# Mutating a minibinder against an immunity protein 35 domain

The target was an immunity protein 35 domain-containing protein from Actinomycetes, possibly represented here by just one domain.

Target sequence: MLTAEDVLALDRRACEVGRRIGWDLQFVVAGNPEFVGLVAVAGPDQIIVLGPSRIADLAVHEIDLALDALQRGDRRIVLDEDGDPQLI

Starting 90-residue binder: SEREKVIEELEKKYNKLLEELLKKEGATVKEAERLYLDSLNSSYRYIVDKVAEEYGLDFKEQKSIFFELVRILFNKFGDAVEEIEERENQ

The predicted pose of the binder on its target:
Amino acid sequence: MLTAEDVLALDRRACEVGRRIGWDLQFVVAGNPEFVGLVAVAGPDQIIVLGPSRIADLAVHEIDLALDALQRGDRRIVLDEDGDPQLI
Amino acid sequence: SEREKVIEELEKKYNKLLEELLKKEGATVKEAERLYLDSLNSSYRYIVDKVAEEYGLDFKEQKSIFFELVRILFNKFGDAVEEIEERENQ
Repeated sequence: MLTAEDVLALDRRACEVGRRIGWDLQFVVAGNPEFVGLVAVAGPDQIIVLGPSRIADLAVHEIDLALDALQRGDRRIVLDEDGDPQLI
Repeated sequence: SEREKVIEELEKKYNKLLEELLKKEGATVKEAERLYLDSLNSSYRYIVDKVAEEYGLDFKEQKSIFFELVRILFNKFGDAVEEIEERENQ
């Protein structure tokens, strides 16, 4: 279960990664059961939405993996047919 | 303020679409996910294309408005999914 500290840490990390790659990123969490997502403005004509995904262990882990990949300079994160993030 | 008016307008639009979705028999989580994604895309286009021109907003303020909306709509999406799943479990 995500805590308030976990949410703040993910949000801070998303802001940090976004600043480094030149995108505005926002981590979002909602509901009970909770959903998570990552939304980016990559440019004036481009937004990227990862999620919404259930806050199951996989959804949170995938957000961390996506942030790690973006920090390494891998910019190929897409959503699959079910709206789940995929690294390519 | 212009910010509040824009957010209220787009939130109201999303609420109406969610209400219509939830009134239909057999509404699904996948439909709610699609509605959220479509609403974010259309709201972003509206903010950067029309609202920016009408109110003279710079890109920083356009993004600020958008991200506040992202959070608001995400919360409403979560509420809608809870209702859908409650119906499925009855």

The target's site comprised strands rich in valine and isoleucine, bordered by prolines and charged residues such as D24, D45, R54 and D84. The binder's second and third helices lay against it. All structures and binding effects were computational predictions, not experimental measurements.

Each round mutated the reference, the best design so far and initially the starting binder. Mutations name binder residues; the partners they contact belong to the target.

## Round 1: F67I+F74Q

F67 packed against target D24, Q26, V39 and V41, while F74 covered V28, V29, A30, F35, V36 and P52. The variant was predicted to bind much more weakly and had no reliable pose. Polar glutamine probably suited that hydrophobic patch poorly, although either mutation could have contributed.

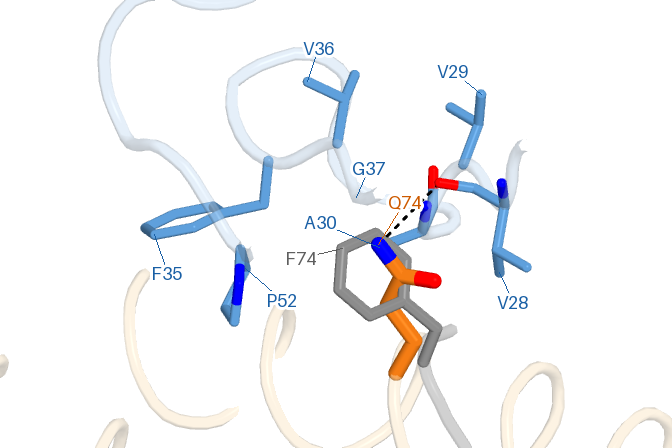
F74Q near target V28, F35 and P52, with the old side chain gray, the new one orange and target residues blue. Dashes in these pictures mark polar contacts in a single prediction; the description keeps to bonds found in a majority of the models.

## Round 2: E33D+L40F+N75S

L40 rested on target V49; E33 only grazed P52 and D82, and N75 brushed V29 and A30. These mutations were expected to reduce affinity sharply, and no convincing complex emerged. Phenylalanine may have been too bulky at position 40.

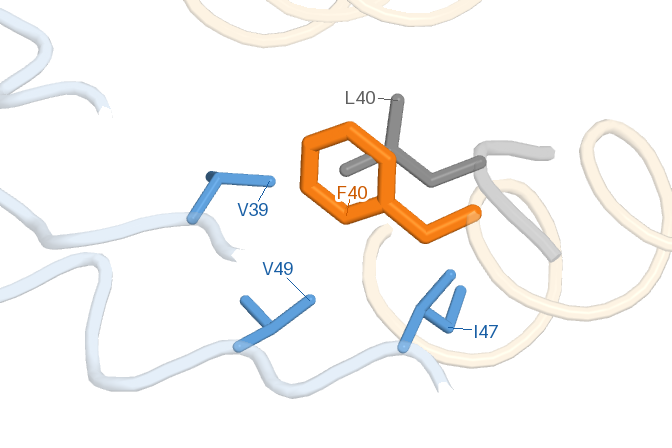
L40F beside target V39, I47 and V49.

## Round 3: Y44T+R71L+E82V

Y44 packed on target V41, P44 and I47 and hydrogen-bonded to the G43 and P44 backbone. R71 and E82 made only glancing contacts. Predicted binding was far weaker, with the pose uncertain. Threonine probably could not replace the ring's reach.

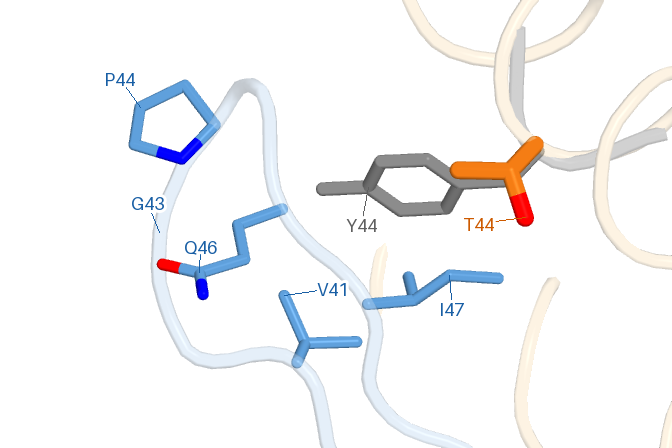
Y44T overlaid on the reference pose, near target V41, P44 and I47.

## Round 4: L37K+V48R

L37 lay on target V49, and V48 skimmed P44. The variant was predicted to bind more tightly and became the reference. K37 kept the V49 contact, reached G51 and P52, and formed a salt bridge with D84, while R48 paired with D45. Long, positive side chains apparently suited these acidic margins.

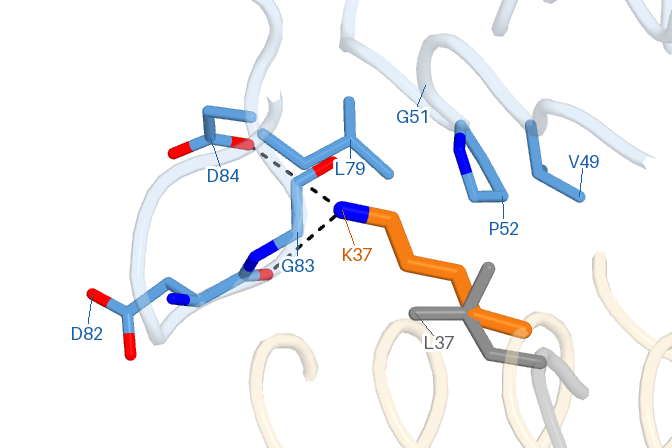
L37K near target V49, P52 and D84.

## Round 5: E33Y+R48M

E33 lightly touched target F35 and P52, and R48 paired with D45. The mutations were expected to reduce affinity. Y33 packed on G51 and P52 and hydrogen-bonded to the G51 backbone, but binder Y36 lost P52. Uncharged M48 gave up the salt bridge, which may have outweighed the gains.

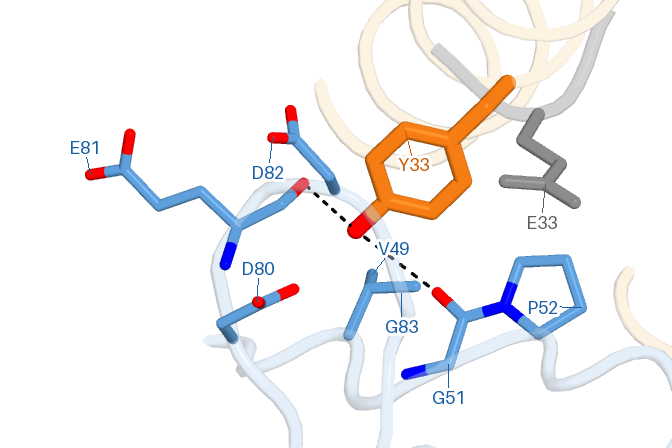
E33Y near target G51, P52 and D82.

## Round 6: N41Q+K63W+E85P

N41 touched target I47, K63 lay on V41 and paired with D24, and E85 paired with R54. The variant was predicted to bind far more weakly, without a dependable pose. Lost charge pairs, tryptophan's bulk or proline's disruption of a helix could each have been responsible.

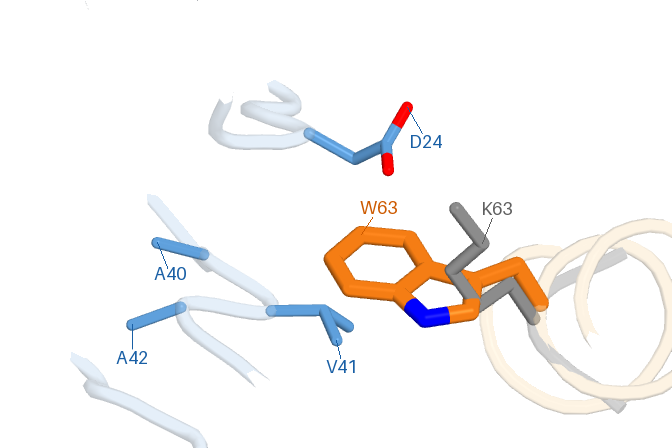
K63W overlaid on the reference pose, near target D24 and V41.

## Round 7: K37L+Y44L

K37 bridged to target D84, and Y44 covered V41, P44 and I47. Expected affinity fell steeply, and the binder could not be placed reliably. Because the starting design had docked with L37, suspicion fell mainly on the missing ring at position 44.

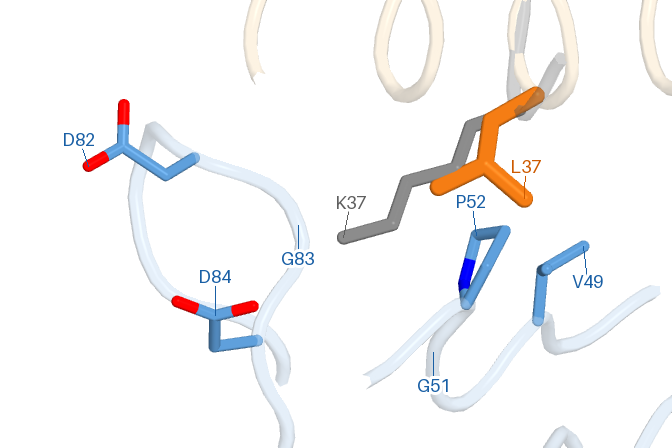
K37L overlaid on the reference pose, near target V49 and D84.

## Round 8: F66R+F74E

F66 packed on target V39, V41 and I47, and F74 on the patch around F35. Much weaker binding was predicted, with no trustworthy pose. Burying charges against nonpolar surfaces was probably costly, since they would lose their surrounding water.

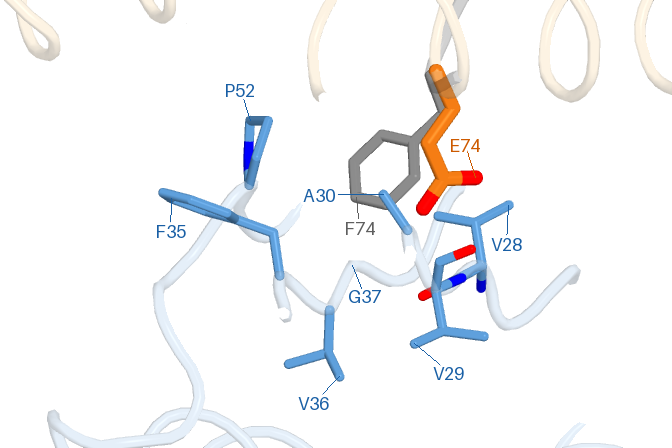
F74E overlaid on the reference pose, near target V28, F35 and P52.

## Round 9: R48L+K63R+E82A

R48 paired with target D45 and K63 with D24, while E82 grazed N32 and P33. The mutations were expected to reduce affinity greatly. R63 kept its salt bridge and added a hydrogen bond to the D24 backbone, but L48 lost the D45 pairing and A82 made no lasting contact. Removing arginine 48 again looked costly, though it hardly explained so large a drop.

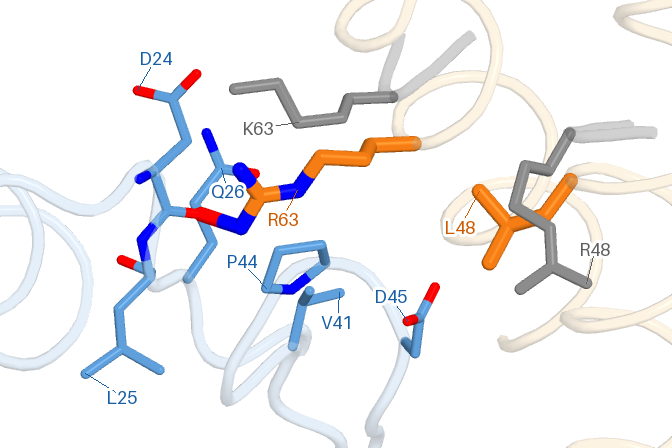
K63R+R48L near target D24, V41, P44 and D45.

## Round 10: R45P+F67R+G78A

R45 had no steady partner, F67 lay over target D24, Q26, V39 and V41, and G78 skimmed A30, N32 and P33. This combination was expected to enhance affinity and became the reference. R67 formed a salt bridge with D24 and a backbone hydrogen bond with Q26, A78 packed on F35, and P45 stayed clear of the target. Arginine plausibly matched this polar edge better than phenylalanine, though its share was not isolated.

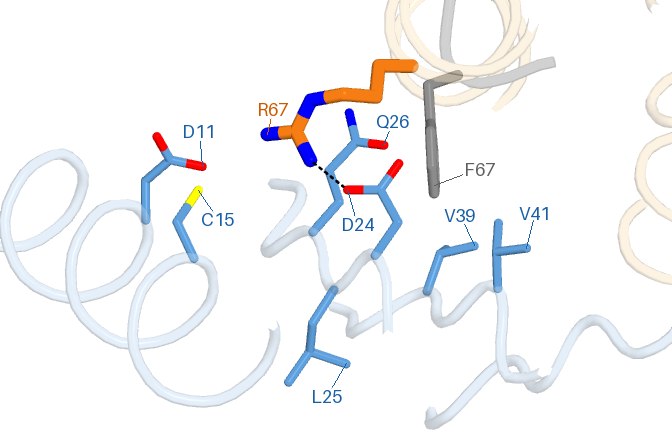
F67R near target D24, L25 and Q26.

## Round 11: Y44W

In the current reference, Y44 packed on target V41 and I47. The variant was predicted to bind more tightly and was carried forward. W44 kept both contacts, packed on P44 and hydrogen-bonded to its backbone. This lone mutation suggested that a larger ring filled the site better, consistent with the losses in the threonine and leucine variants.

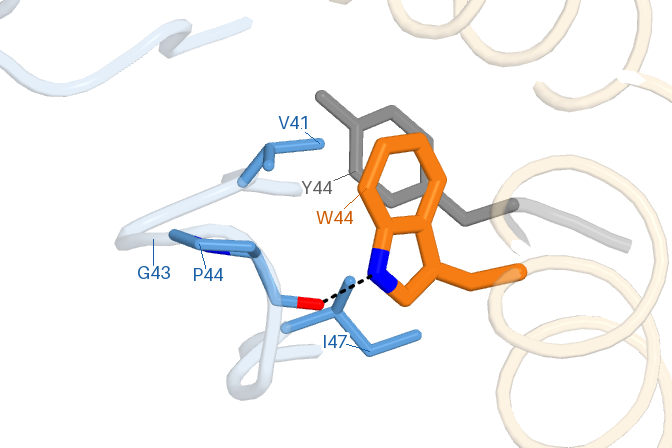
Y44W among target V41, G43, P44 and I47.

## Round 12: V29D+E82L

Binder V29 grazed target F35 and R54, and E82 brushed N32 and P33. Predicted affinity was essentially unchanged, so the reference stayed. D29 paired with R54 and L82 packed on P33, perhaps offset by binder K37 losing P52 and L40 losing V39.

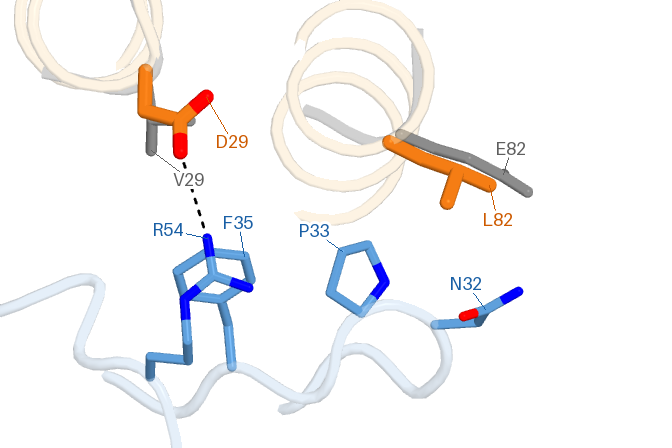
V29D+E82L near target P33, F35 and R54.

## Round 13: N41K

N41 packed on target I47. The variant was predicted to bind about as tightly and was not kept. K41 instead paired with D84 and hydrogen-bonded to the G83 backbone. Binder R34 and K37 already engaged D84 in the reference, so another positive charge may have been redundant.

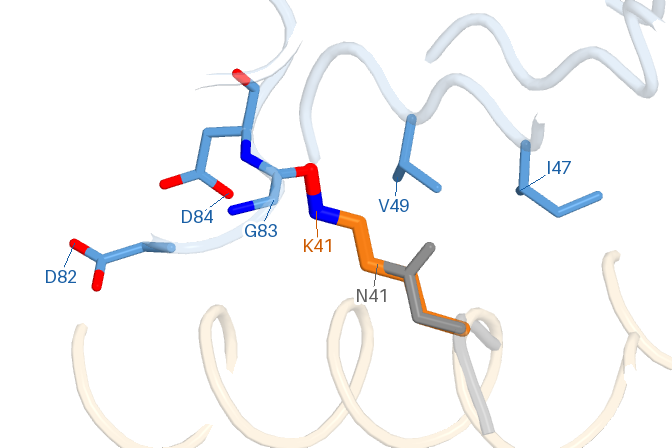
N41K near target I47, G83 and D84.

## Round 14: R71Y+F77Y

R71 skimmed target Q26 and V28, while F77 packed on F35 and P52. The pair was expected to reduce affinity severely. Y71 remained marginal and Y77 kept both partners, although some packing was lost elsewhere. The contacts did not explain the size of the decline.

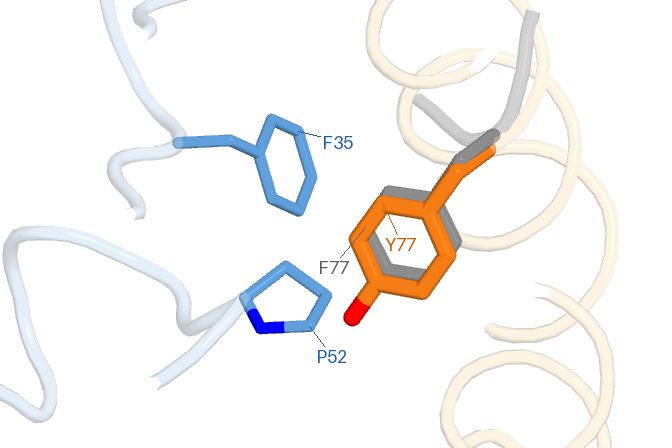
F77Y beside target F35 and P52.

## Round 15: F59L+R67A

F59 packed on target V41 and P44; R67 paired with D24 and hydrogen-bonded to L25 and Q26. The variant was predicted to bind more weakly. L59 lost steady contact, and A67 retained only the backbone bond to Q26. Binder K63 took over the D24 salt bridge, apparently without making up for the shorter side chains.

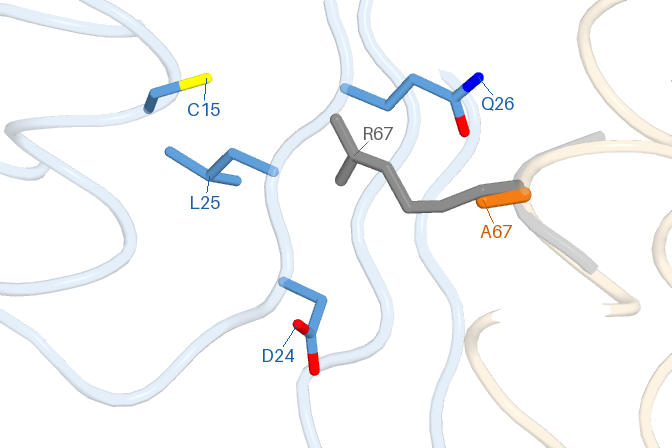
R67A near target D24, L25 and Q26.

## Round 16: F59D+F74V+F77N

F59 covered target V41 and P44, while F74 and F77 shared F35 and P52. A large loss of affinity was predicted, and no credible pose remained. Replacing these rings with smaller or polar groups probably stripped away too much hydrophobic packing.

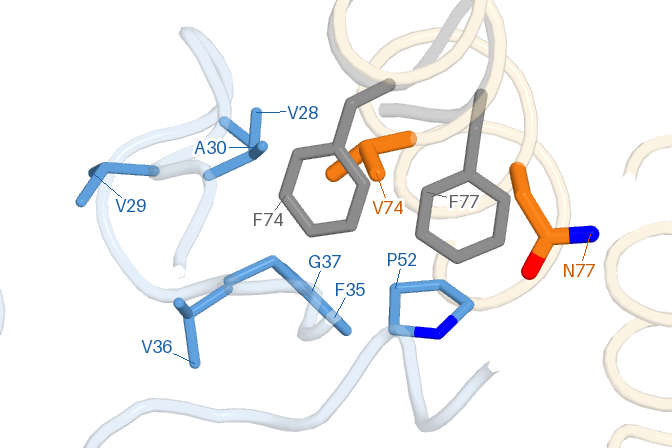
F74V+F77N near target V28, F35 and P52.

## Round 17: F59Y+E85A

F59 rested on target V41 and P44, and E85 paired with R54. Expected affinity barely moved, and the reference was retained. Y59 kept its packing and added G43, while A85 lost the salt bridge. Either ring seemed acceptable at position 59, and the R54 pairing appeared dispensable in this combination.

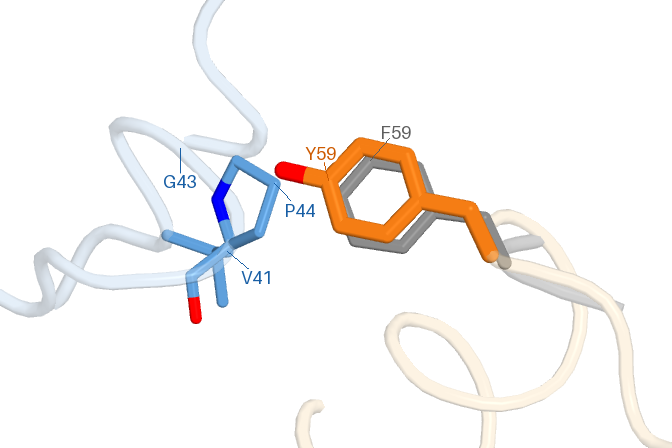
F59Y near target V41, G43 and P44.

## Round 18: F66Y+R67A

F66 packed on target V39, V41 and I47, and R67 engaged D24, L25 and Q26. Weaker binding was predicted. Y66 held only V41, and A67 again surrendered the salt bridge to binder K63. The hydroxyl may have fitted this nonpolar surface poorly, but losing arginine could also explain the result.

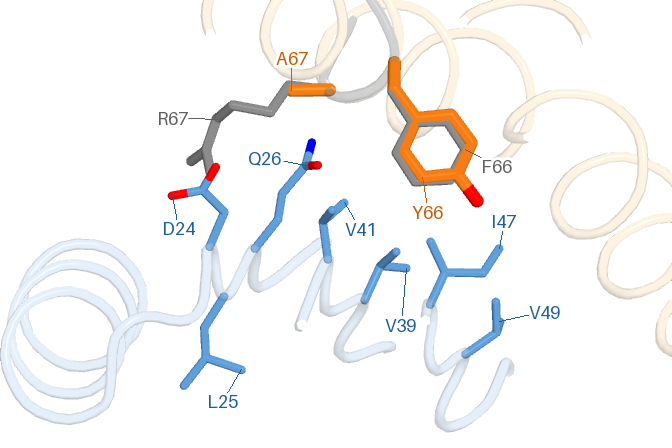
F66Y+R67A near target D24, Q26, V39, V41 and I47.

## Round 19: R34K+L40I+F66I

R34 paired with target D84 and hydrogen-bonded to the D82 backbone. L40 touched V39 and V49, and F66 spanned V39, V41 and I47. The mutations were expected to reduce affinity. K34 lost steady contact, I40 kept only V49, and I66 only I47. Preserving charge or hydrophobicity apparently did not suffice when shape and reach changed.

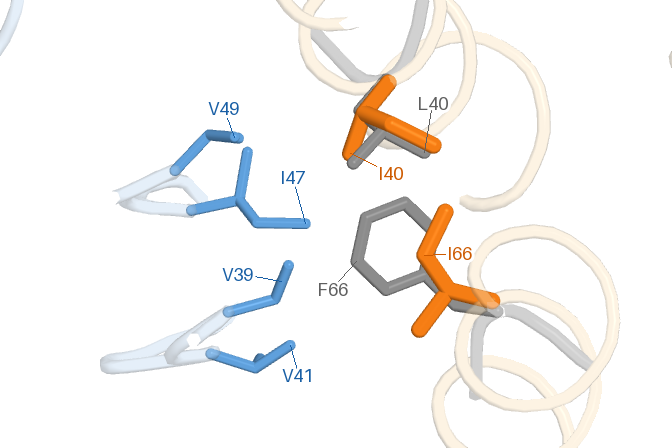
L40I+F66I near target V39, V41, I47 and V49.

## What this target wants from a binder

The best design, from round 11, carried L37K+Y44W+R45P+V48R+F67R+G78A. It was predicted to bind much more tightly than the starting binder, with a confidently modelled interface.

Final sequence: SEREKVIEELEKKYNKLLEELLKKEGATVKEAERLYKDSLNSSWPYIRDKVAEEYGLDFKEQKSIFRELVRILFNKFADAVEEIEERENQ

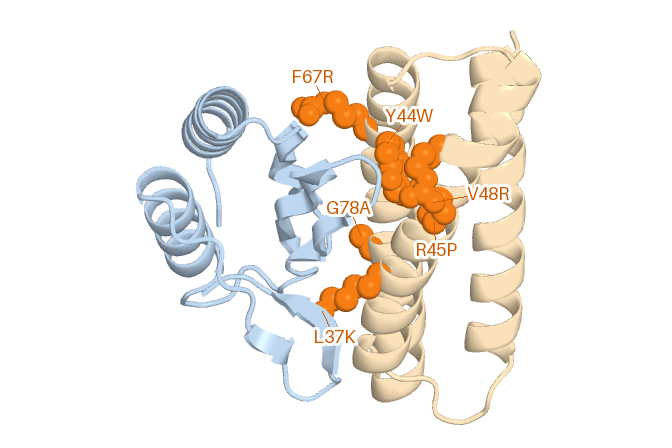
The final complex, with the target pale blue, the binder pale orange and side chains differing from the start as orange spheres.

The predictions favored an aromatic core. Binder W44, F59 and F66 gathered around target V41, while F74 and F77 covered the patch around F35 and P52. Between them, binder L40 and V70 met target V39. Tryptophan was preferred at position 44, the only gain traced to a single mutation, and tyrosine appeared tolerable at 59.

Around that core, the predictions favored long, positive side chains facing acidic residues: binder R34 and K37 at target D84, R48 at D45, and R67 at D24. Additional salt bridges from positions 29 and 41 brought no clear benefit.

The changes to avoid, judging mostly from combined mutations, were shrinking the core rings, putting polar or charged groups at 66 or 74, reshaping L40, and removing the arginines at 48 and 67.